The binder covers a largely helical surface of a TraR/DksA C4-type zinc finger protein from Gammaproteobacteria, where hydrophobic side chains lie among charged and polar ones. The binder is a nanobody, and it meets this surface with both its loops and its framework. All structures and binding outcomes here are computed predictions, and none comes from an experiment.

Target sequence: MPFQEYKRRLIQRKMELERQQVSLQQDLSKEHSHDFAEQAQERENDDVLTSLKHHAEAELAEINQALLRMEQGVYAQCTRCGAKINPARLEALPATAFCVNCSH

Starting nanobody: QLQLVESGGGLVQAGGSMRLSCAASGSISGFSMGWHRQAPGKQRELVAMIVLDFPGYDDSVKGRFTISRDNTKNTVYLQMNSLKVEDTAVYYCARSGLFSPGYDYWGQGTQVTVSS

Predicted complex (target, then binder):
């Protein structure tokens, strides 16, 4: 039952990312120093945290779309061209929506 | 509007067990359900979720907590075993769409206190 195992992996990863999002949002909400030099360093740190948050949001969206395709019965179908996605590719990248030829 | 009501909390000694219930006033079929907790002075944290009858757990509770659902009773459960003082918190049930970020409905919470 490989799709059932892929689903378990996706849901566990979704859990991890959702917890990470709460932690990243807490860090981004901290008050910054009034000291100008410390504000410059805090801005650089905030840019890194914002990038991490956006990457997590993108992965969550990819996971949610893969779970939707599982529910629709089209999990292994490339969303670009309709070809079957190679099983080895799905084992490595359970959230992928694309066959190797359509991936960017 | 959907209402979620948690029950089953209380005082328990460390090492003990407790089962929380979350009764929904409407259907939970086709939705994701989660248990969150908030300890004093801490942010609310997701500890378990169930999506399409597949569970996910935070590492701090994996192996000790079990989430389950009964769609015919519109009820979600959290079985908590081997309880630790660190598990002391208000526990909240929440519902989300299967493919949506975040949770759109929350219960009022039930207190779990684990004493040493």
């Amino acid at each position: 039952m490989p799709f059932q195992e892929y689903k378990r992996r996706l849901i566990q990863r979704k859990m991890e990312l959702e917890r990470q999002q709460v932690s990243l949002q807490q860090d981004l909400s901290k008050e910054h120093s009034h000291d100008f030099a410390e504000q410059a360093q805090e801005r650089e740190n905030d840019d890194v945290l914002t990038s991490l948050k956006h990457h997590a949001e993108a992965e969550l969206a990819e996971i949610n779309q893969a779970l939707l395709r599982m529910e629709q019965g089209v999990y292994a179908q490339c969303t670009r061209c309709g070809a079957k996605i190679n099983p080895a590719r799905l084992e490595a990248l359970p959230a992928t929506a694309f066959c190797v030829n359509c991936s960017h | 509007q959907l209402q979620l009501v948690e029950s089953g909390g209380g005082l328990v000694q460390a090492g003990g067990s407790m089962r929380l219930s979350c009764a929904a006033s409407g259907s939970i079929s086709g939705f994701s359900m989660g248990w969150h907790r908030q300890a004093p002075g801490k942010q609310r944290e997701l500890v378990a979720m169930i999506v399409l009858d597949f569970p996910g757990y935070d590492d701090s509770v994996k192996g000790r907590f079990t989430i389950s659902r009964d769609n015919t009773k519109n009820t979600v459960y959290l079985q908590m075993n081997s309880l630790k003082v660190e598990d002391t918190a208000v526990y909240y049930c929440a519902r989300s769409g299967l493919f949506s970020p975040g949770y759109d409905y929350w219960g009022q919470g039930t207190q779990v206190t684990v004493s040493s």

Residues are numbered sequentially along each chain, not by an antibody scheme. In the starting model, the binder's CDR2 loop lies over the target around Ile11, its CDR3 loop reaches the helix bearing Leu68, and its framework meets target Met15, Arg19 and Gln26. Each candidate is made from the best design so far and compared with it.

The first candidate carries Y57G in CDR2, where binder Tyr57 makes a backbone hydrogen bond with target Gln12. The replacement is predicted to diminish binding and is not kept. The variant cannot be placed reliably on the target, so its contacts are unknown. A backbone bond needs no particular side chain, but glycine is unusually flexible and may loosen this stretch of the binder.

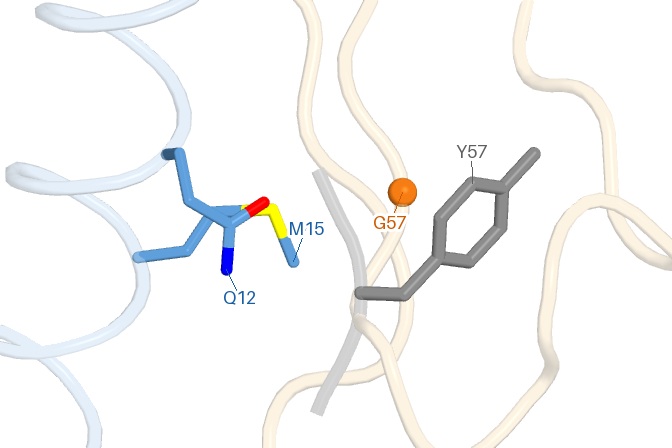
Y57G is shown with the old side chain in gray, the new residue in orange, and target Gln12 and Met15 in blue. Dashes in these pictures mark polar contacts in a single prediction; the text follows the consensus of the predictions, so the two can differ.

F99Y adds a hydroxyl to binder Phe99, a CDR3 residue that rests against target Asn64, Leu67 and Leu68. Predicted binding is about the same, and the starting design stays. Of those partners, Tyr99 keeps only Leu68. An aromatic ring against that leucine may be enough, with the hydroxyl bringing no evident benefit.

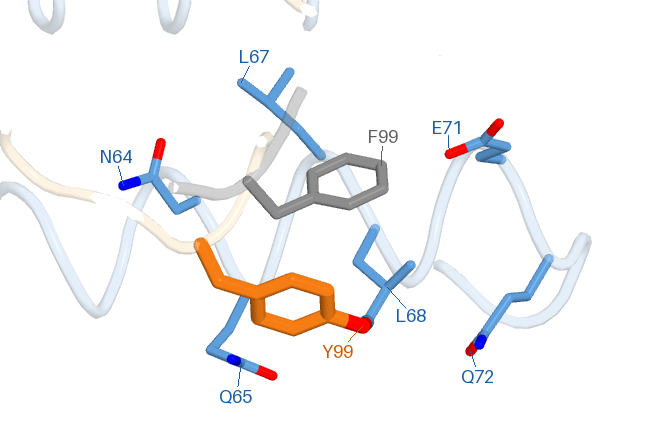
F99Y is shown with target Asn64, Gln65, Leu67, Leu68, Glu71 and Gln72.

Binder Asp58, in CDR2, lies against target Arg19 and forms a salt bridge with it. D58N turns its carboxylate into a neutral amide. This candidate comes out behind in the prediction and is dropped. No dependable bound arrangement emerges, but the two side chains are so close in size that loss of the negative charge opposite the arginine is the likely cause.

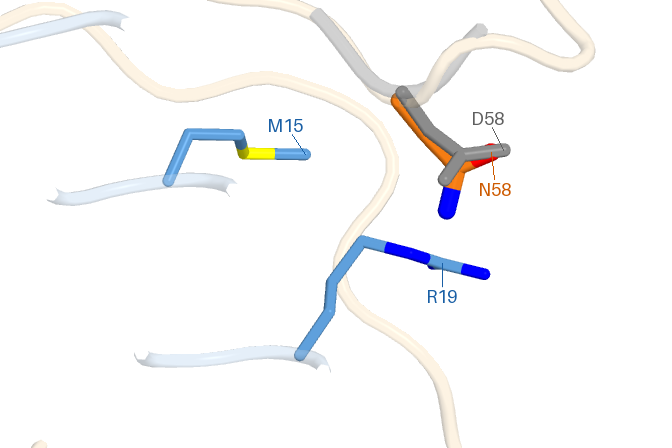
D58N is shown near target Met15 and Arg19, with the variant laid onto the earlier design's pose.

M49A shortens binder Met49, a CDR2 side chain in contact with target Ile11, Lys14 and Met15. The change is expected to reduce affinity, so methionine stays. The model leaves the variant's position uncertain. Alanine's methyl group probably cannot fill the space between the two hydrophobic residues and the hydrocarbon stem of the lysine.

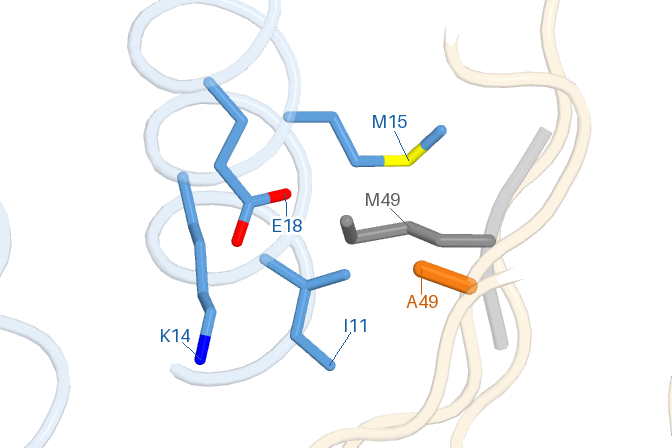
M49A is shown with target Ile11, Lys14, Met15 and Glu18.

Y57T puts threonine in place of binder Tyr57, the residue whose backbone bonds to target Gln12. The prediction is essentially unchanged, and tyrosine is retained. Thr57 only grazes target Gln12 and Met15, without the hydrogen bond. Neither the ring nor that bond seems essential, which fits the idea that glycine's drawback here is its flexibility.

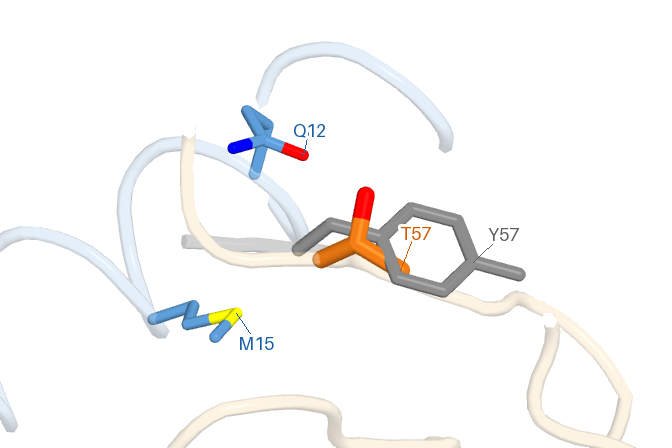
Y57T is shown beside target Gln12 and Met15.

In CDR2, L52H replaces binder Leu52, which sits against target Lys7 and Glu71. The modelled interface improves, and this candidate becomes the best design so far. His52 keeps the contact with Glu71 but not with Lys7, while binder Leu46 in the framework gains packing against target Arg19. A flat ring may fit beside Glu71 better than a branched chain does; no hydrogen bond or salt bridge appears between the two.

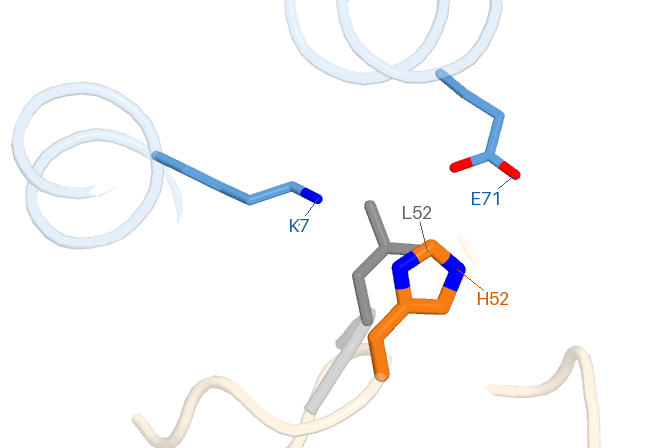
L52H is shown with target Lys7 and Glu71.

With His52 in place, F54T changes binder Phe54, whose ring in CDR2 now touches target Gln4, Lys7, Arg8 and Ile11. The candidate comes out level in the prediction and is not carried forward. Thr54 hydrogen-bonds to Gln4 and Lys7 and stays close against Lys7 and Ile11. Elsewhere, binder Tyr103 gains contact with target Glu18, and binder Leu46 loses its packing against target Arg19. The new polar bonds plausibly make up for the ring's broader coverage.

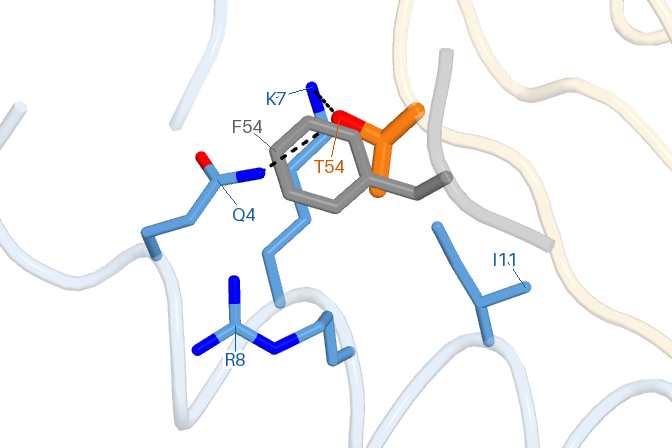
F54T is shown with target Gln4, Lys7, Arg8 and Ile11.

M49A is next applied to the His52 design, in which binder Met49 leans on target Lys14 and Met15. It is predicted to impair binding severely and is discarded. The variant has no trustworthy placement on the target. Alanine falls behind in both backgrounds, which suggests that the interface depends on methionine's reach.

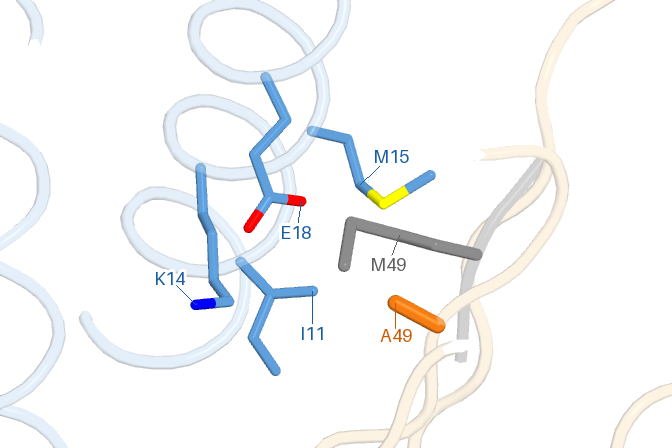
M49A in the His52 design is shown with target Ile11, Lys14, Met15 and Glu18.

S100G removes the side chain of binder Ser100, a CDR3 residue that only brushes target Lys14, Glu18 and Asn64. The modelled interface deteriorates, so serine remains. Gly100 still makes faint contact with Lys14 and Asn64, and binder Glu45 in the framework loses its packing against target Arg19. The local contacts do little to explain the result, though a more mobile CDR3 is one possibility.

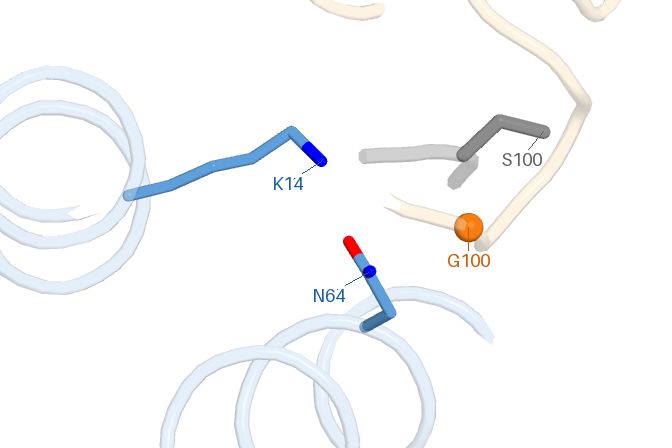
S100G is shown near target Lys14 and Asn64.

M49Q exchanges binder Met49, which touches target Lys14 and Met15, for a glutamine of similar length. Expected affinity falls sharply, and the replacement is not kept. The prediction does not settle on a bound arrangement. Taken with the alanine results, this suggests that the position needs nonpolar character as well as length, since an amide is costly to bury without hydrogen-bond partners.

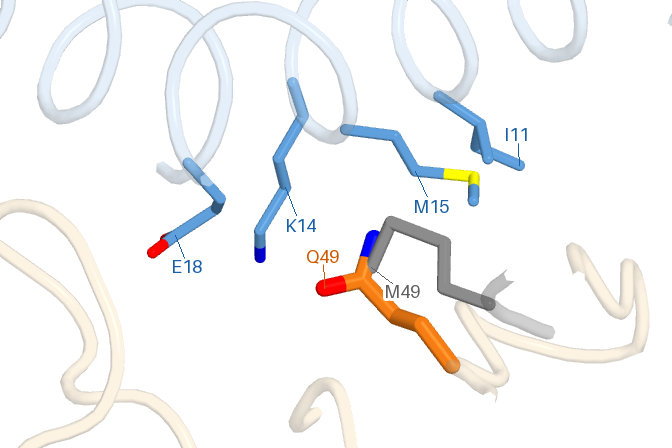
M49Q is shown with target Ile11, Lys14, Met15 and Glu18.

F99K puts a lysine in CDR3 where binder Phe99 now contacts target Asn64 and Leu68. It is predicted to diminish binding and is set aside. Lys99 finds no lasting partner on the target, although binder Tyr103 picks up contact with target Glu18. A flexible, charged chain is probably a poor substitute for a ring against the leucine.

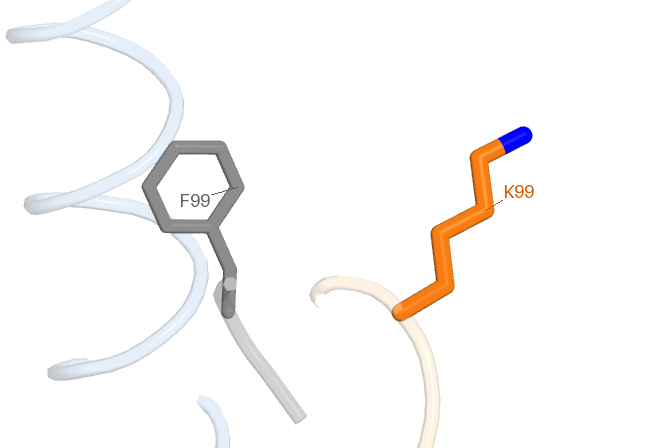
F99K is shown with the old binder laid onto the new pose and no target residue near enough to draw.

F99N swaps the same binder ring, next to target Asn64 and Leu68, for a small amide. This candidate trails the best design so far in the prediction, and Phe99 stays. Its placement is too uncertain for contacts to be assigned. With tyrosine tolerated and both lysine and asparagine behind, the position appears to prefer a broad aromatic surface.

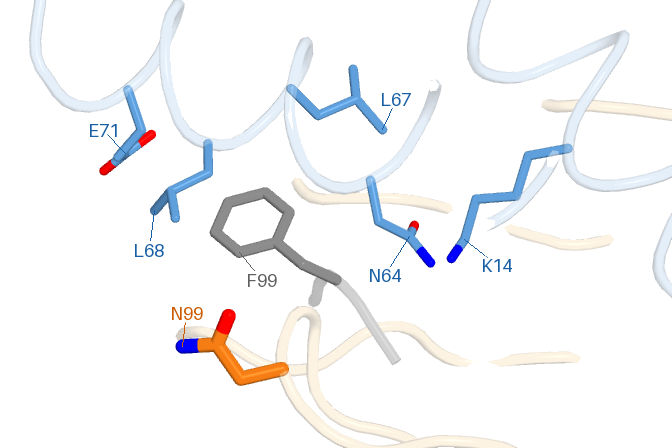
F99N is laid onto the earlier design's pose, with target Lys14, Asn64, Leu67, Leu68 and Glu71 drawn.

Binder Pro55 in CDR2 makes only glancing contact with target Ile11, and P55F replaces it with phenylalanine. The candidate comes out far behind in the prediction and is dropped. There is no reliable complex to inspect, and proline's slight contact does not explain so large a loss. Its constrained backbone may hold the loop in a shape that presents the neighbouring side chains to the target.

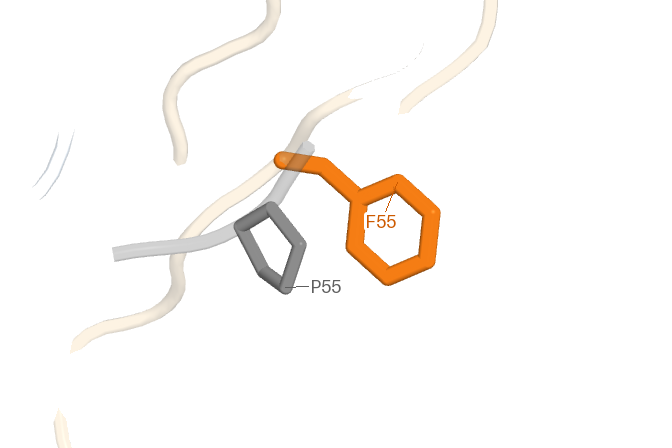
P55F is shown with no target residue close enough to be drawn.

V51I adds one carbon to binder Val51, which sits in CDR2 against target Ile11 and Lys14. The replacement is expected to reduce affinity greatly, so it is not adopted. The model cannot position this variant with any certainty. Because both residues are hydrophobic and branched, a likely reading is that the site has no room for the larger one.

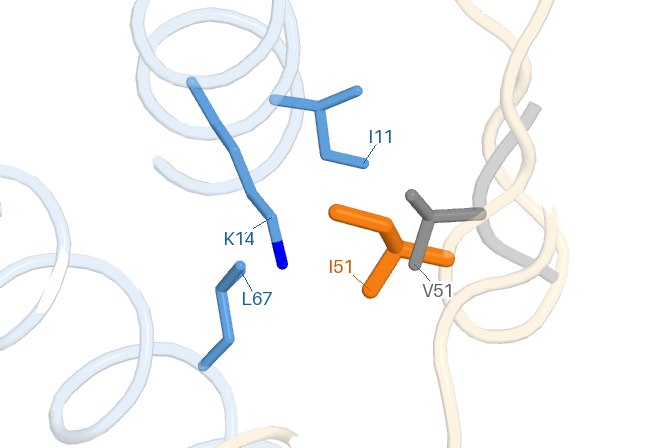
V51I is shown with target Ile11, Lys14 and Leu67.

G56L introduces a side chain at binder Gly56, where CDR2 lightly touches target Ile11, Gln12 and Met15. The modelled interface deteriorates markedly, and glycine is retained. No convincing bound position is found. Leucine may crowd the target helix, or the loop may need a backbone conformation that glycine adopts more easily.

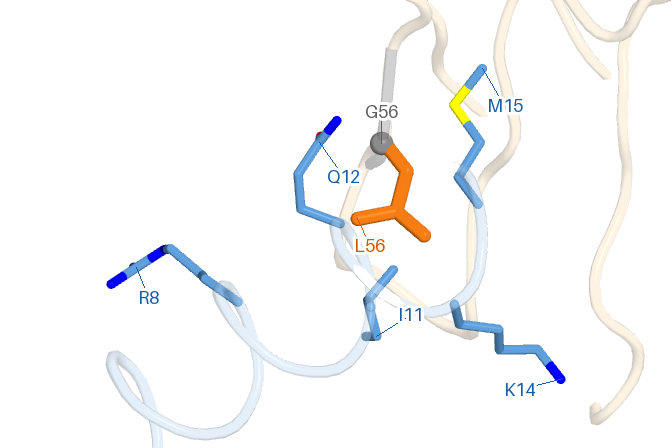
G56L is laid onto the earlier design's pose, with target Arg8, Ile11, Gln12, Lys14 and Met15 drawn.

H52F replaces binder His52, which rests against target Glu71, with phenylalanine. It is predicted to boost binding, making this the best design so far. Phe52 touches target Leu68 as well as Glu71. In CDR3, binder Leu98 gains packing and a backbone hydrogen bond with target Asn64, and binder Pro101 reaches target Glu57. Meanwhile, binder Phe54 leaves target Gln4 and Arg8, and binder Tyr57 loses its backbone bond to target Gln12. The larger, less polar ring seems to suit the leucine and may draw the binder toward that helix.

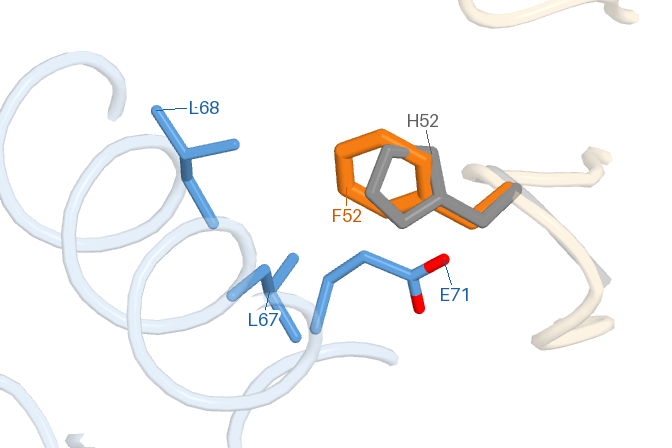
H52F is shown with target Leu67, Leu68 and Glu71, the old binder laid onto the new pose.

On the Phe52 design, V51T substitutes a hydroxyl for one methyl of binder Val51, which contacts target Ile11 and Lys14. The change is expected to enhance affinity and is carried forward. Thr51 hydrogen-bonds to Lys14 and lies against target Leu67 instead of Ile11. Binder Ser32 in CDR1 also gains a hydrogen bond to Lys14, and binder Phe52 now reaches Leu67. Unlike isoleucine, threonine keeps roughly valine's size, so it probably fits the same space while giving the lysine's amino group a polar partner.

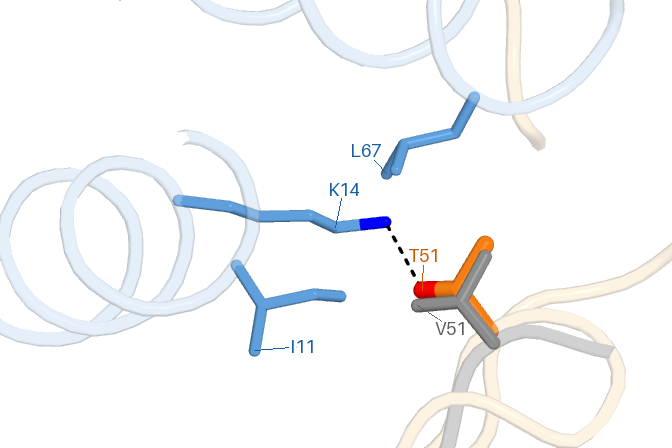
V51T is shown with target Ile11, Lys14 and Leu67.

The best design overall differs from the start by V51T+L52F, with position 52 reached by way of histidine. It comes out far ahead of the starting nanobody in the prediction, and its interface is modelled with confidence.

Final nanobody: QLQLVESGGGLVQAGGSMRLSCAASGSISGFSMGWHRQAPGKQRELVAMITFDFPGYDDSVKGRFTISRDNTKNTVYLQMNSLKVEDTAVYYCARSGLFSPGYDYWGQGTQVTVSS

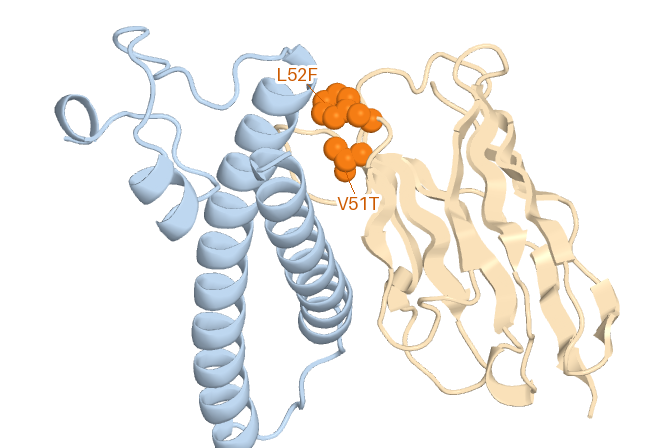
The whole final complex is shown with the target in pale blue, the binder in pale orange, and the side chains that differ from the start as orange spheres.

Against this target, the predictions favor a binder that covers two hydrophobic patches and pairs with the charged residues beside them. At the patch formed by target Leu67 and Leu68, they favor aromatic rings at binder positions 52 and 99. Phenylalanine does best of the residues tried at 52, while phenylalanine and tyrosine do about equally well at 99. At the patch around target Ile11 and Met15, they favor the long, nonpolar methionine at binder position 49. Target Lys14 is best met by a compact hydroxyl-bearing side chain at binder position 51, supported by binder Ser32, and target Arg19 by a negative charge at binder position 58.

Other contacts in the final model come from positions that were never varied, so their importance is untested. In the binder's framework, Glu45 forms a salt bridge with target Arg19, Leu46 lies across target Met15, Glu18 and Arg19, and Gln43 and Arg44 between them hydrogen-bond to target Ser23, Gln26 and Asp27. In its CDR3, Leu98 meets target Asn64, Pro101 meets target Glu57 and Leu60, and Tyr103 bonds to target Glu18.

Binder positions 54 and 57 are more forgiving, as each accepts threonine with little predicted change. The predictions disfavor shortening Met49 or making it polar, enlarging position 51 to isoleucine, neutralizing Asp58, and putting lysine or asparagine at 99. They also favor keeping binder Pro55 and Gly56 and avoiding glycine at 57 and 100, probably because these residues shape the loops even where they have little contact with the target.